# Designing a minibinder against Gloeobacter Gll0258

This site on the Gloeobacter protein Gll0258 asks a binder to cover an uneven, largely nonpolar surface of helices, strands and loops, while accommodating the lysine and arginine side chains among them.

Target sequence: MEAPLQTTEPIDRQPDSITLPTLIESYVDTFNRHDLTALGKLFHPQATLVAPINVQVKGREAIVDYVAFKAKGMSIEVENIAVEADTVILGGRVRCPAFRVRAHWHFRIIQGSIARLHLRLVASMQELLPLKDAGYGE

Starting minibinder, 65 residues: SPEEDRRKAIEINRELTEALKKAKTKKEKMEIIKEKLSEFEKYGKDQAAIEDFGNTVFGYYFLGQ

This is the structural model for those sequences.
């Protein structure tokens, strides 16, 4: 007698709904709307972002600048979430006109602010192999 | 062996990184990526090596780093 529900959200620790924590929902929403002012307010003033190729970006203002210039045109598609103590692991995809790739976001949250965010690209060969036939001349 | 495959995969990723730094156009970068991906495919079985290779590809070609 299980309902045929088509949710793509992971198991939520909250018993009465499948929802993102408010902070994480705000992060995804402000990132996707490119609302840099609102996005910046979600981070601790001394937060750290670790981005692909081990780029460490320290400080709220530097993180906002990074998003403005390096993540322009990108959006986040959420697929699942896992919450464990002060850590949230968001699973999903980064999408832009040029590519779509699976990613994991590891948030460390302190007093309602993002203190550390580690973005990892978890590309599989399945996601990489199409590049052999991609775009420019093929 | 798995350790040898991982070493080769890491070496291919290093070669990719060096070549992408020298390339001047996105067309050149994509041709380098296609060649190195074909090489990488033989050895890239470890998820960490695949993630590193993908980060190099997406970092230099698509993210403009």
């Amino acid at each position: 007698m299980e309902a045929p529900l088509q949710t793509t959200e992971p198991i939520d620790r909250q018993p009465d709904s499948i929802t993102l924590p408010t902070l994480i929902e705000s992060y995804v929403d402000t990132f996707n709307r490119h609302d840099l002012t609102a996005l910046g307010k979600l981070f601790h003033p001394q937060a750290t972002l670790v981005a692909p190729i081990n780029v460490q970006v320290k400080g709220r203002e530097a993180i906002v600048d990074y998003v403005a210039f390096k993540a322009k045109g990108m959006s986040i598609e959420v697929e699942n979430i896992a919450v464990e103590a002060d850590t949230v692991i968001l699973g999903g995809r980064v999408r832009c006109p040029a590519f779509r790739v699976r990613a994991h976001w590891h948030f460390r949250i302190i007093q309602g602010s993002i203190a550390r965010l580690h973005l990892r690209l978890v590309a599989s060969m399945q996601e990489l192999l199409p590049l052999k036939d991609a775009g420019y001349g093929e | 062996s798995p350790e040898e495959d991982r070493r080769k995969a890491i070496e291919i990723n290093r070669e990719l990184t060096e070549a992408l730094k020298k390339a001047k156009t996105k067309k050149e970068k994509m041709e380098i990526i296609k060649e190195k991906l074909s090489e990488f495919e033989k050895y890239g079985k470890d998820q960490a090596a695949i993630e590193d290779f993908g980060n190099t590809v997406f970092g230099y070609y698509f993210l403009g780093q």

Every structure and outcome here is a computational prediction, untested at the bench.

Initially, binder helix 2 lies against the target from Met125 to Tyr136. Helix 3 follows target Arg120 to Met125 and also reaches Pro52, Met74 and Phe99. Each mutant is compared with the parent sequence, meaning the best design up to that point, and its mutations are discarded unless stated otherwise.

## The contact faces of helices 2 and 3

Changing binder leucine 37 to tryptophan makes predicted affinity much lower. The leucine, on helix 2, rests against target Leu128 and Lys132, whereas the mutant has no reliably modelled binding position. The indole ring is probably a poor fit for that space.

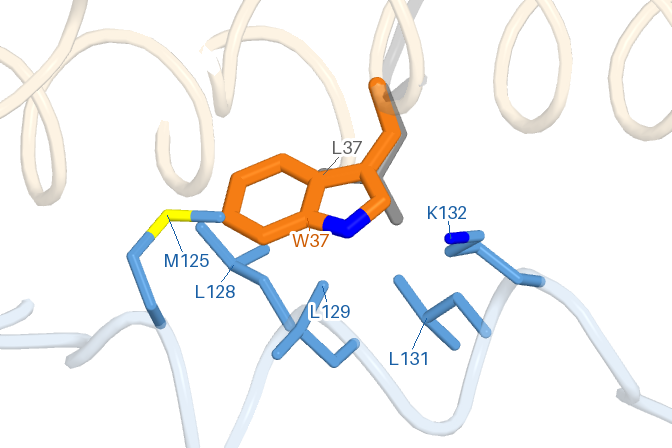
Leucine 37 (gray) to tryptophan (orange), overlaid on the parent's pose, with target residues including Leu128 and Lys132 in blue. Dashes in these pictures mark polar contacts in a single prediction; the description keeps to bonds found in a majority of the models.

Lysine 26 to tyrosine with leucine 63 to phenylalanine is predicted to be harmless, though no improvement. On helix 2, Tyr26 reaches target Tyr136, where the lysine has no steady partner. On helix 3, Phe63 keeps target Met74 and adds Pro52, Tyr66, Lys70, Leu119 and Leu121. The contacts do not explain why this broader coverage gains nothing, and the parent sequence stays.

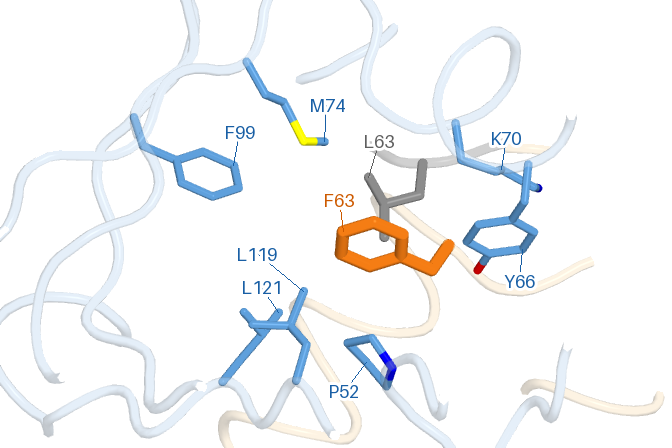
Leucine 63 to phenylalanine, with target Pro52, Tyr66, Lys70 and Met74.

With phenylalanine 40 changed to tryptophan, the design is expected to be a weaker binder. The original ring on helix 2 lies against target Met125, and the mutant's placement is uncertain. Methionine generally pairs well with aromatic rings, so the likelier problem is tryptophan's size or shape.

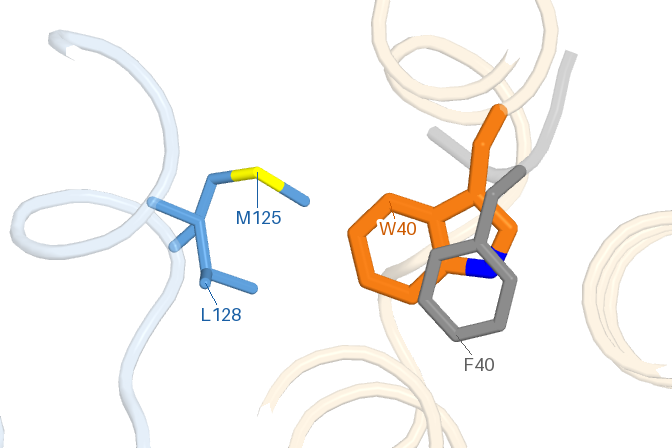
Phenylalanine 40 to tryptophan, beside target Met125 and Leu128.

Glutamine 47 to aspartate together with glutamate 51 to histidine gives higher predicted affinity. Both sit early in helix 3. Position 47 loses a glancing contact with target Ala123, while position 51 keeps target Val122 but gives up its salt bridge to Arg120. An exposed salt bridge may be worth little here, and a ring may suit the valine, but neither mutation is tested alone. Both enter the parent sequence.

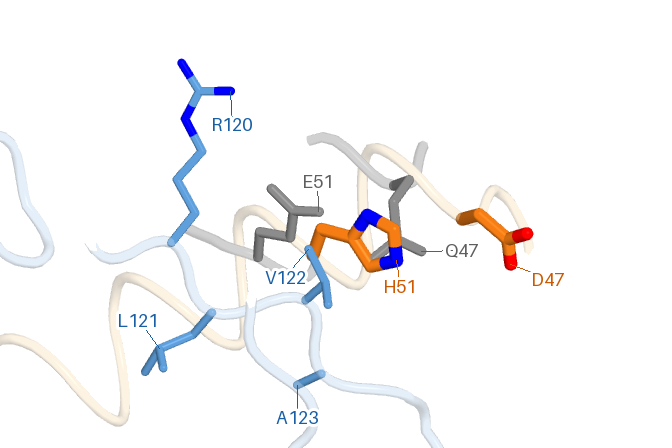
Glutamate 51 to histidine and glutamine 47 to aspartate, along target Arg120 to Ala123.

## Around target Met125 and Leu128

The pairing of lysine 34 to aspartate and leucine 37 to tyrosine is predicted to be very harmful. In the parent, Lys34 on helix 2 touches target Lys132 and Ala134 and hydrogen-bonds to the Ala134 backbone, while binder Leu37 meets target Leu128, Leu131 and Lys132. No dependable complex emerges for the mutant. Aspartate lacks lysine's reach and tyrosine adds bulk, so either could be responsible.

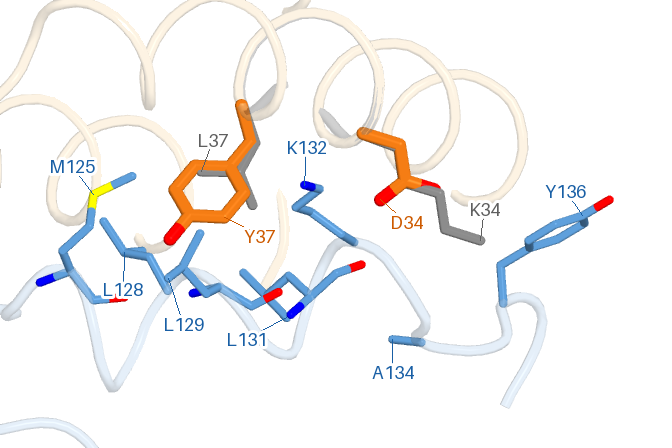
Leucine 37 to tyrosine and lysine 34 to aspartate, overlaid on the parent's pose near target Leu128, Lys132 and Ala134.

When phenylalanine 40 goes to methionine and glycine 54 to aspartate, predicted affinity is far lower. Binder Phe40 covers target Met125, and Gly54, on helix 3, just grazes target Ala123 and Leu128. The mutant cannot be placed with confidence. A carboxylate crowded against a leucine is a plausible cause, as is the missing ring.

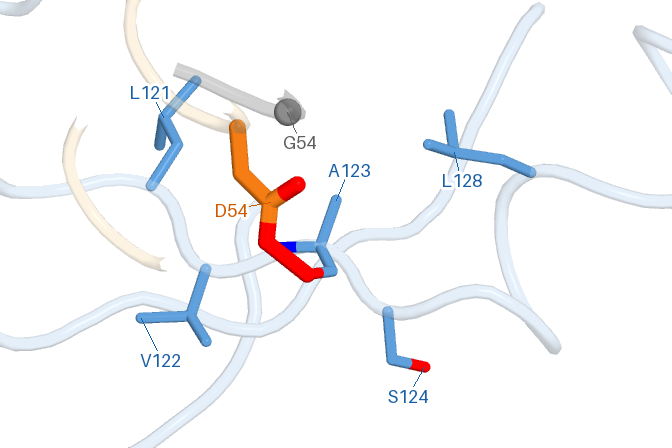
Glycine 54 to aspartate, with target Leu121, Ala123 and Leu128.

A mutant carrying leucine 37 to tyrosine and glutamine 65 to tryptophan is expected to be a much weaker binder. It replaces both the leucine facing target Leu128 and the terminal residue touching target Val55, and its binding position is unresolved. Tyr37 recurs here with binder Lys34 intact, which casts suspicion on the tyrosine without isolating it.

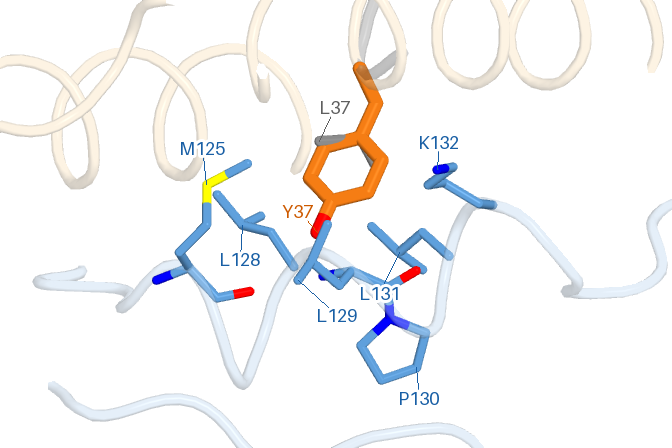
Leucine 37 to tyrosine, overlaid on the parent's pose beside target Met125 and Leu128 to Lys132.

Leucine 37 to alanine, combined with tyrosine 60 to methionine, is also predicted to be very harmful. The parent's Tyr60, on helix 3, leans on target Ile53, but the mutant's contacts cannot be read reliably. Alanine may be too short to reach target Leu128 and Leu131 as leucine does, although losing the tyrosine could matter too.

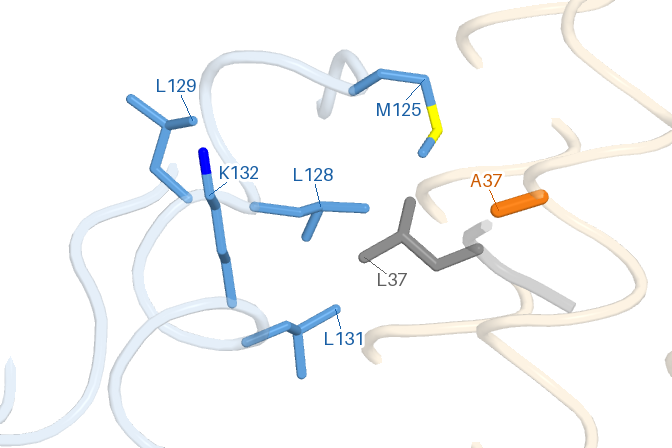
Leucine 37 to alanine, facing target Leu128, Leu131 and Lys132.

Mutating glycine 54 to glutamate and glutamine 65 to glutamate leaves predicted affinity much lower. The original residues lie by target Ala123 and Leu128, and by Val55, respectively, and the mutant finds no convincing arrangement. None of those side chains can compensate a negative charge, which may explain why both mutants with an acid at position 54 fare poorly.

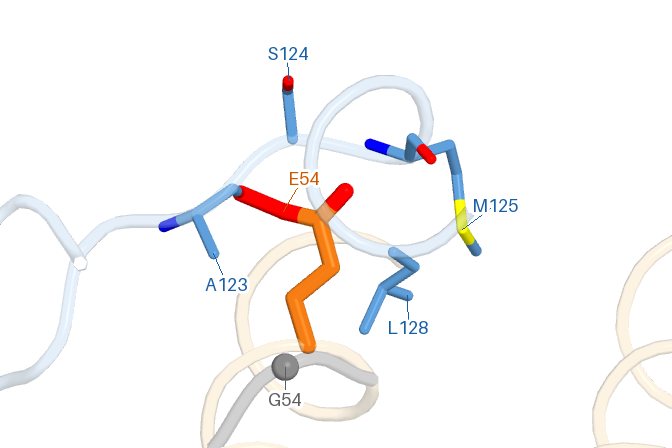
Glycine 54 to glutamate, near target Ala123, Ser124, Met125 and Leu128.

## The aromatic residues of helix 3 and the tail

Phenylalanine 62 to valine plus leucine 63 to valine is predicted to be harmful. Position 62 keeps target Phe99 but trades Leu131 for Met74, and position 63 exchanges target Pro52 and Met74 for Lys70. Binder Lys27 also loses target Tyr136. Valine is shorter and less suited to helices, so the end of helix 3 may sit less snugly.

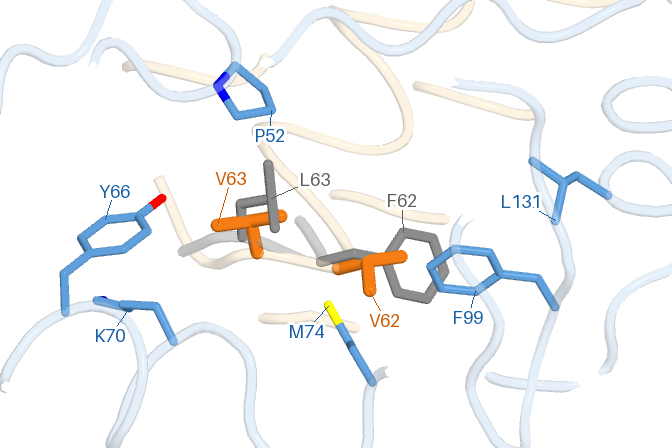
Phenylalanine 62 and leucine 63 to valine, with target Lys70, Met74, Phe99 and Leu131.

Phenylalanine 58 to lysine with leucine 63 to tryptophan yields what is expected to be a far weaker binder. Phe58, midway along helix 3, nestles among target Phe99, Val101, Leu121 and Leu128. The lysine loses Phe99 and Leu128 but forms a salt bridge with target Glu127 and a hydrogen bond to the Val122 backbone. Binder Trp63 spreads further than leucine and hydrogen-bonds to target Tyr66 and Lys70. These polar gains may not repay putting a charge in the ring's nonpolar surroundings, though the tryptophan could share the blame.

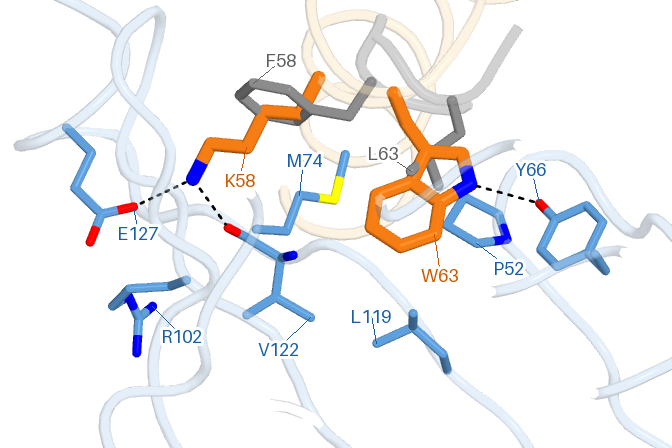
Leucine 63 to tryptophan and phenylalanine 58 to lysine, with target Tyr66, Met74, Val122 and Glu127.

For phenylalanine 53 to tyrosine and glutamine 65 to serine, predicted affinity is again much lower. Tyr53 on helix 3 engages target Leu128 more fully than phenylalanine does, but binder Ser65 loses target Val55. Elsewhere, binder Lys27, Asn55 and Leu63 lose their packing against target Tyr136, Leu121 and Met74, respectively. Such scattered losses suggest that the whole binder shifts.

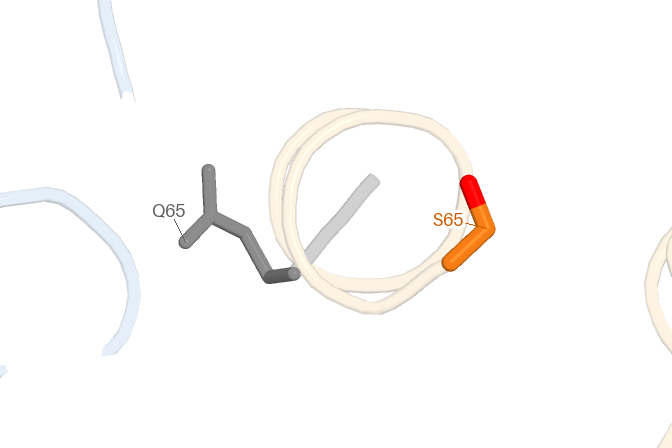
Glutamine 65 to serine, with the parent binder overlaid on the new pose and no target residue near enough to draw.

## Target Pro52 and the stretch from Leu121 to Lys132

Serine 1 to asparagine with glycine 59 to alanine is predicted to be helpful. Position 1 has no lasting target contact in either form. On helix 3, Ala59 settles against target Pro52 and Ile53, which glycine only brushes. Binder Phe62 gains target Cys96, while binder Phe58 and Leu63 lose target Val101 and Pro52, respectively. The alanine is the likelier contributor, adding a methyl group and favoring the helix, but it is not tested alone. Both mutations are carried forward.

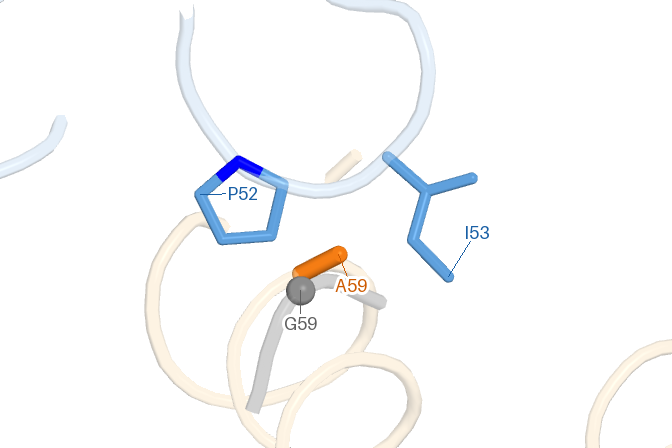
Glycine 59 to alanine, beside target Pro52 and Ile53.

With leucine 37 to phenylalanine and glutamine 65 to methionine, the mutant is expected to be a much weaker binder. In this parent, Leu37 contacts target Leu128, Leu129, Leu131 and Lys132, and binder Gln65 touches target Val55 and hydrogen-bonds to Tyr66. The mutant's placement is doubtful. Another ring at position 37 probably fits badly, and methionine lacks glutamine's hydrogen-bonding amide.

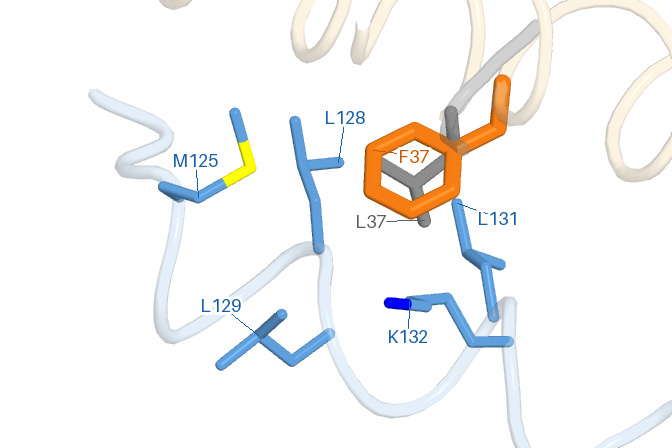
Leucine 37 to phenylalanine, among target Leu128, Leu129, Leu131 and Lys132.

Alanine 59 to lysine and leucine 63 to aspartate together make predicted affinity far lower. Lys59 keeps target Ile53 but loses Pro52, and Asp63 only skims target Lys70, where leucine covers both Lys70 and Met74. Further up helix 3, Asn55 loses its hydrogen bond to the target Leu121 backbone. Two charges on this mostly nonpolar face probably unseat the helix, though their separate effects are unknown.

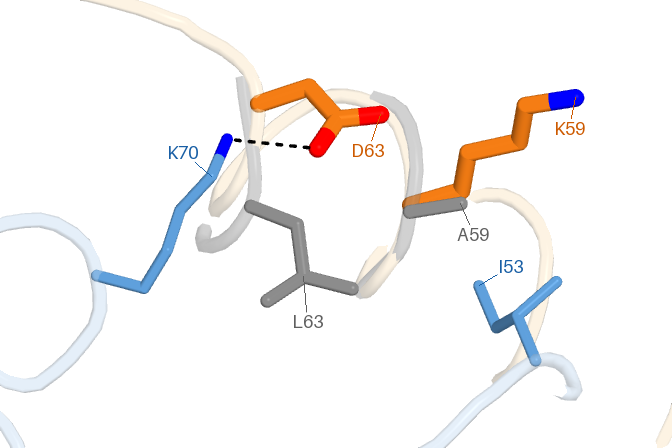
Leucine 63 to aspartate and alanine 59 to lysine, with the parent binder overlaid on the new pose near target Ile53 and Lys70.

Histidine 51 to methionine alongside asparagine 55 to tyrosine is predicted to be very harmful. Binder His51 touches target Val122. One helical turn later, Asn55 fits against target Pro52 and Leu121 and hydrogen-bonds to the Leu121 backbone. The mutant gives no trustworthy complex. Tyrosine probably cannot reproduce that short-range bond, although the methionine's effect is not separable.

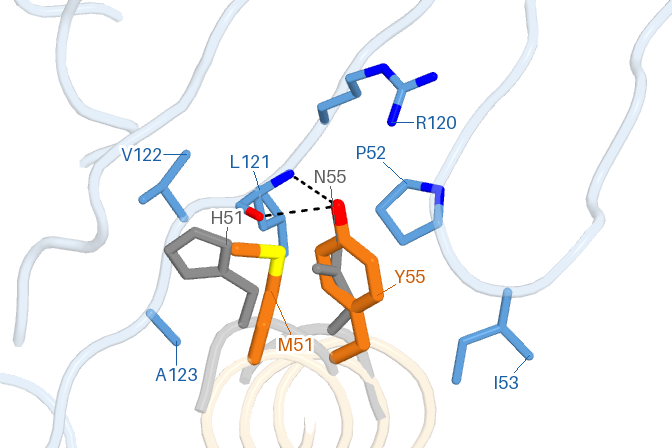
Asparagine 55 to tyrosine and histidine 51 to methionine, with target Pro52, Leu121 and Val122.

Glycine 54 to alanine gives higher predicted affinity. The new methyl group on helix 3 rests against target Leu121 and Leu128, which glycine hardly reaches. Binder His51 gains target Ala123, while binder Ala59 loses target Ile53. Alanine probably fills a small gap and steadies the helix, without the bulk or charge of aspartate and glutamate. This mutation is kept.

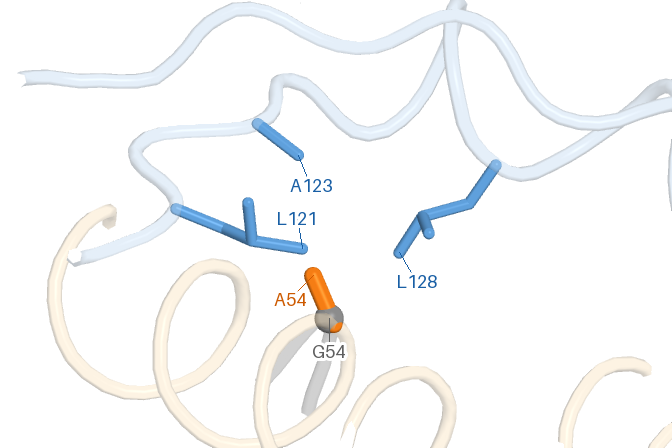
Glycine 54 to alanine, with target Leu121, Ala123 and Leu128.

## The whole interface

The best design carries Asn1, Asp47, His51, Ala54 and Ala59. It is expected to be a far stronger binder than the starting sequence, and its interface is modelled with confidence.

Final sequence: NPEEDRRKAIEINRELTEALKKAKTKKEKMEIIKEKLSEFEKYGKDDAAIHDFANTVFAYYFLGQ

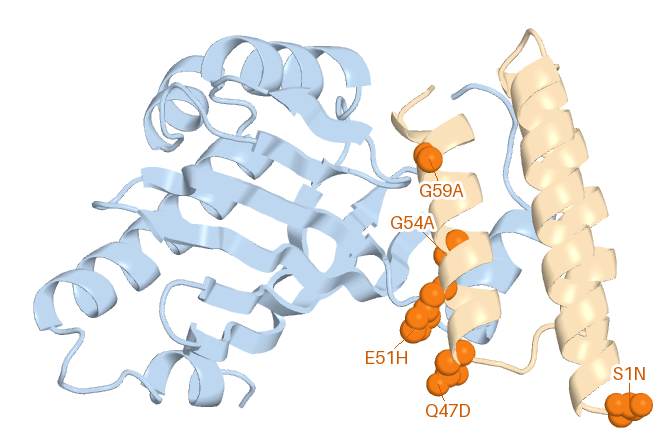
The final complex, with the target pale blue, the binder pale orange and the side chains that differ from the start as orange spheres.

On helix 2, the predictions favor a medium-sized aliphatic side chain, Leu37, against target Leu128 and Lys132, and the ring of Phe40 over target Met125. On helix 3, they favor small alanines at positions 54 and 59, and the larger nonpolar Phe58, Phe62 and Leu63 across target Met74, Phe99 and Leu121. Polar residues appear to belong where they have partners: binder Lys34 and Asn55 at the target backbone, and binder Gln65 at target Tyr66. Binder His51 serves without a salt bridge.

The predictions disfavor rings or alanine at position 37, tryptophan at 40, acids at 54 or 63, and lysine at 58 or 59. Only positions 37, 40 and 54 are probed by single mutations, so the advice on the others is less certain.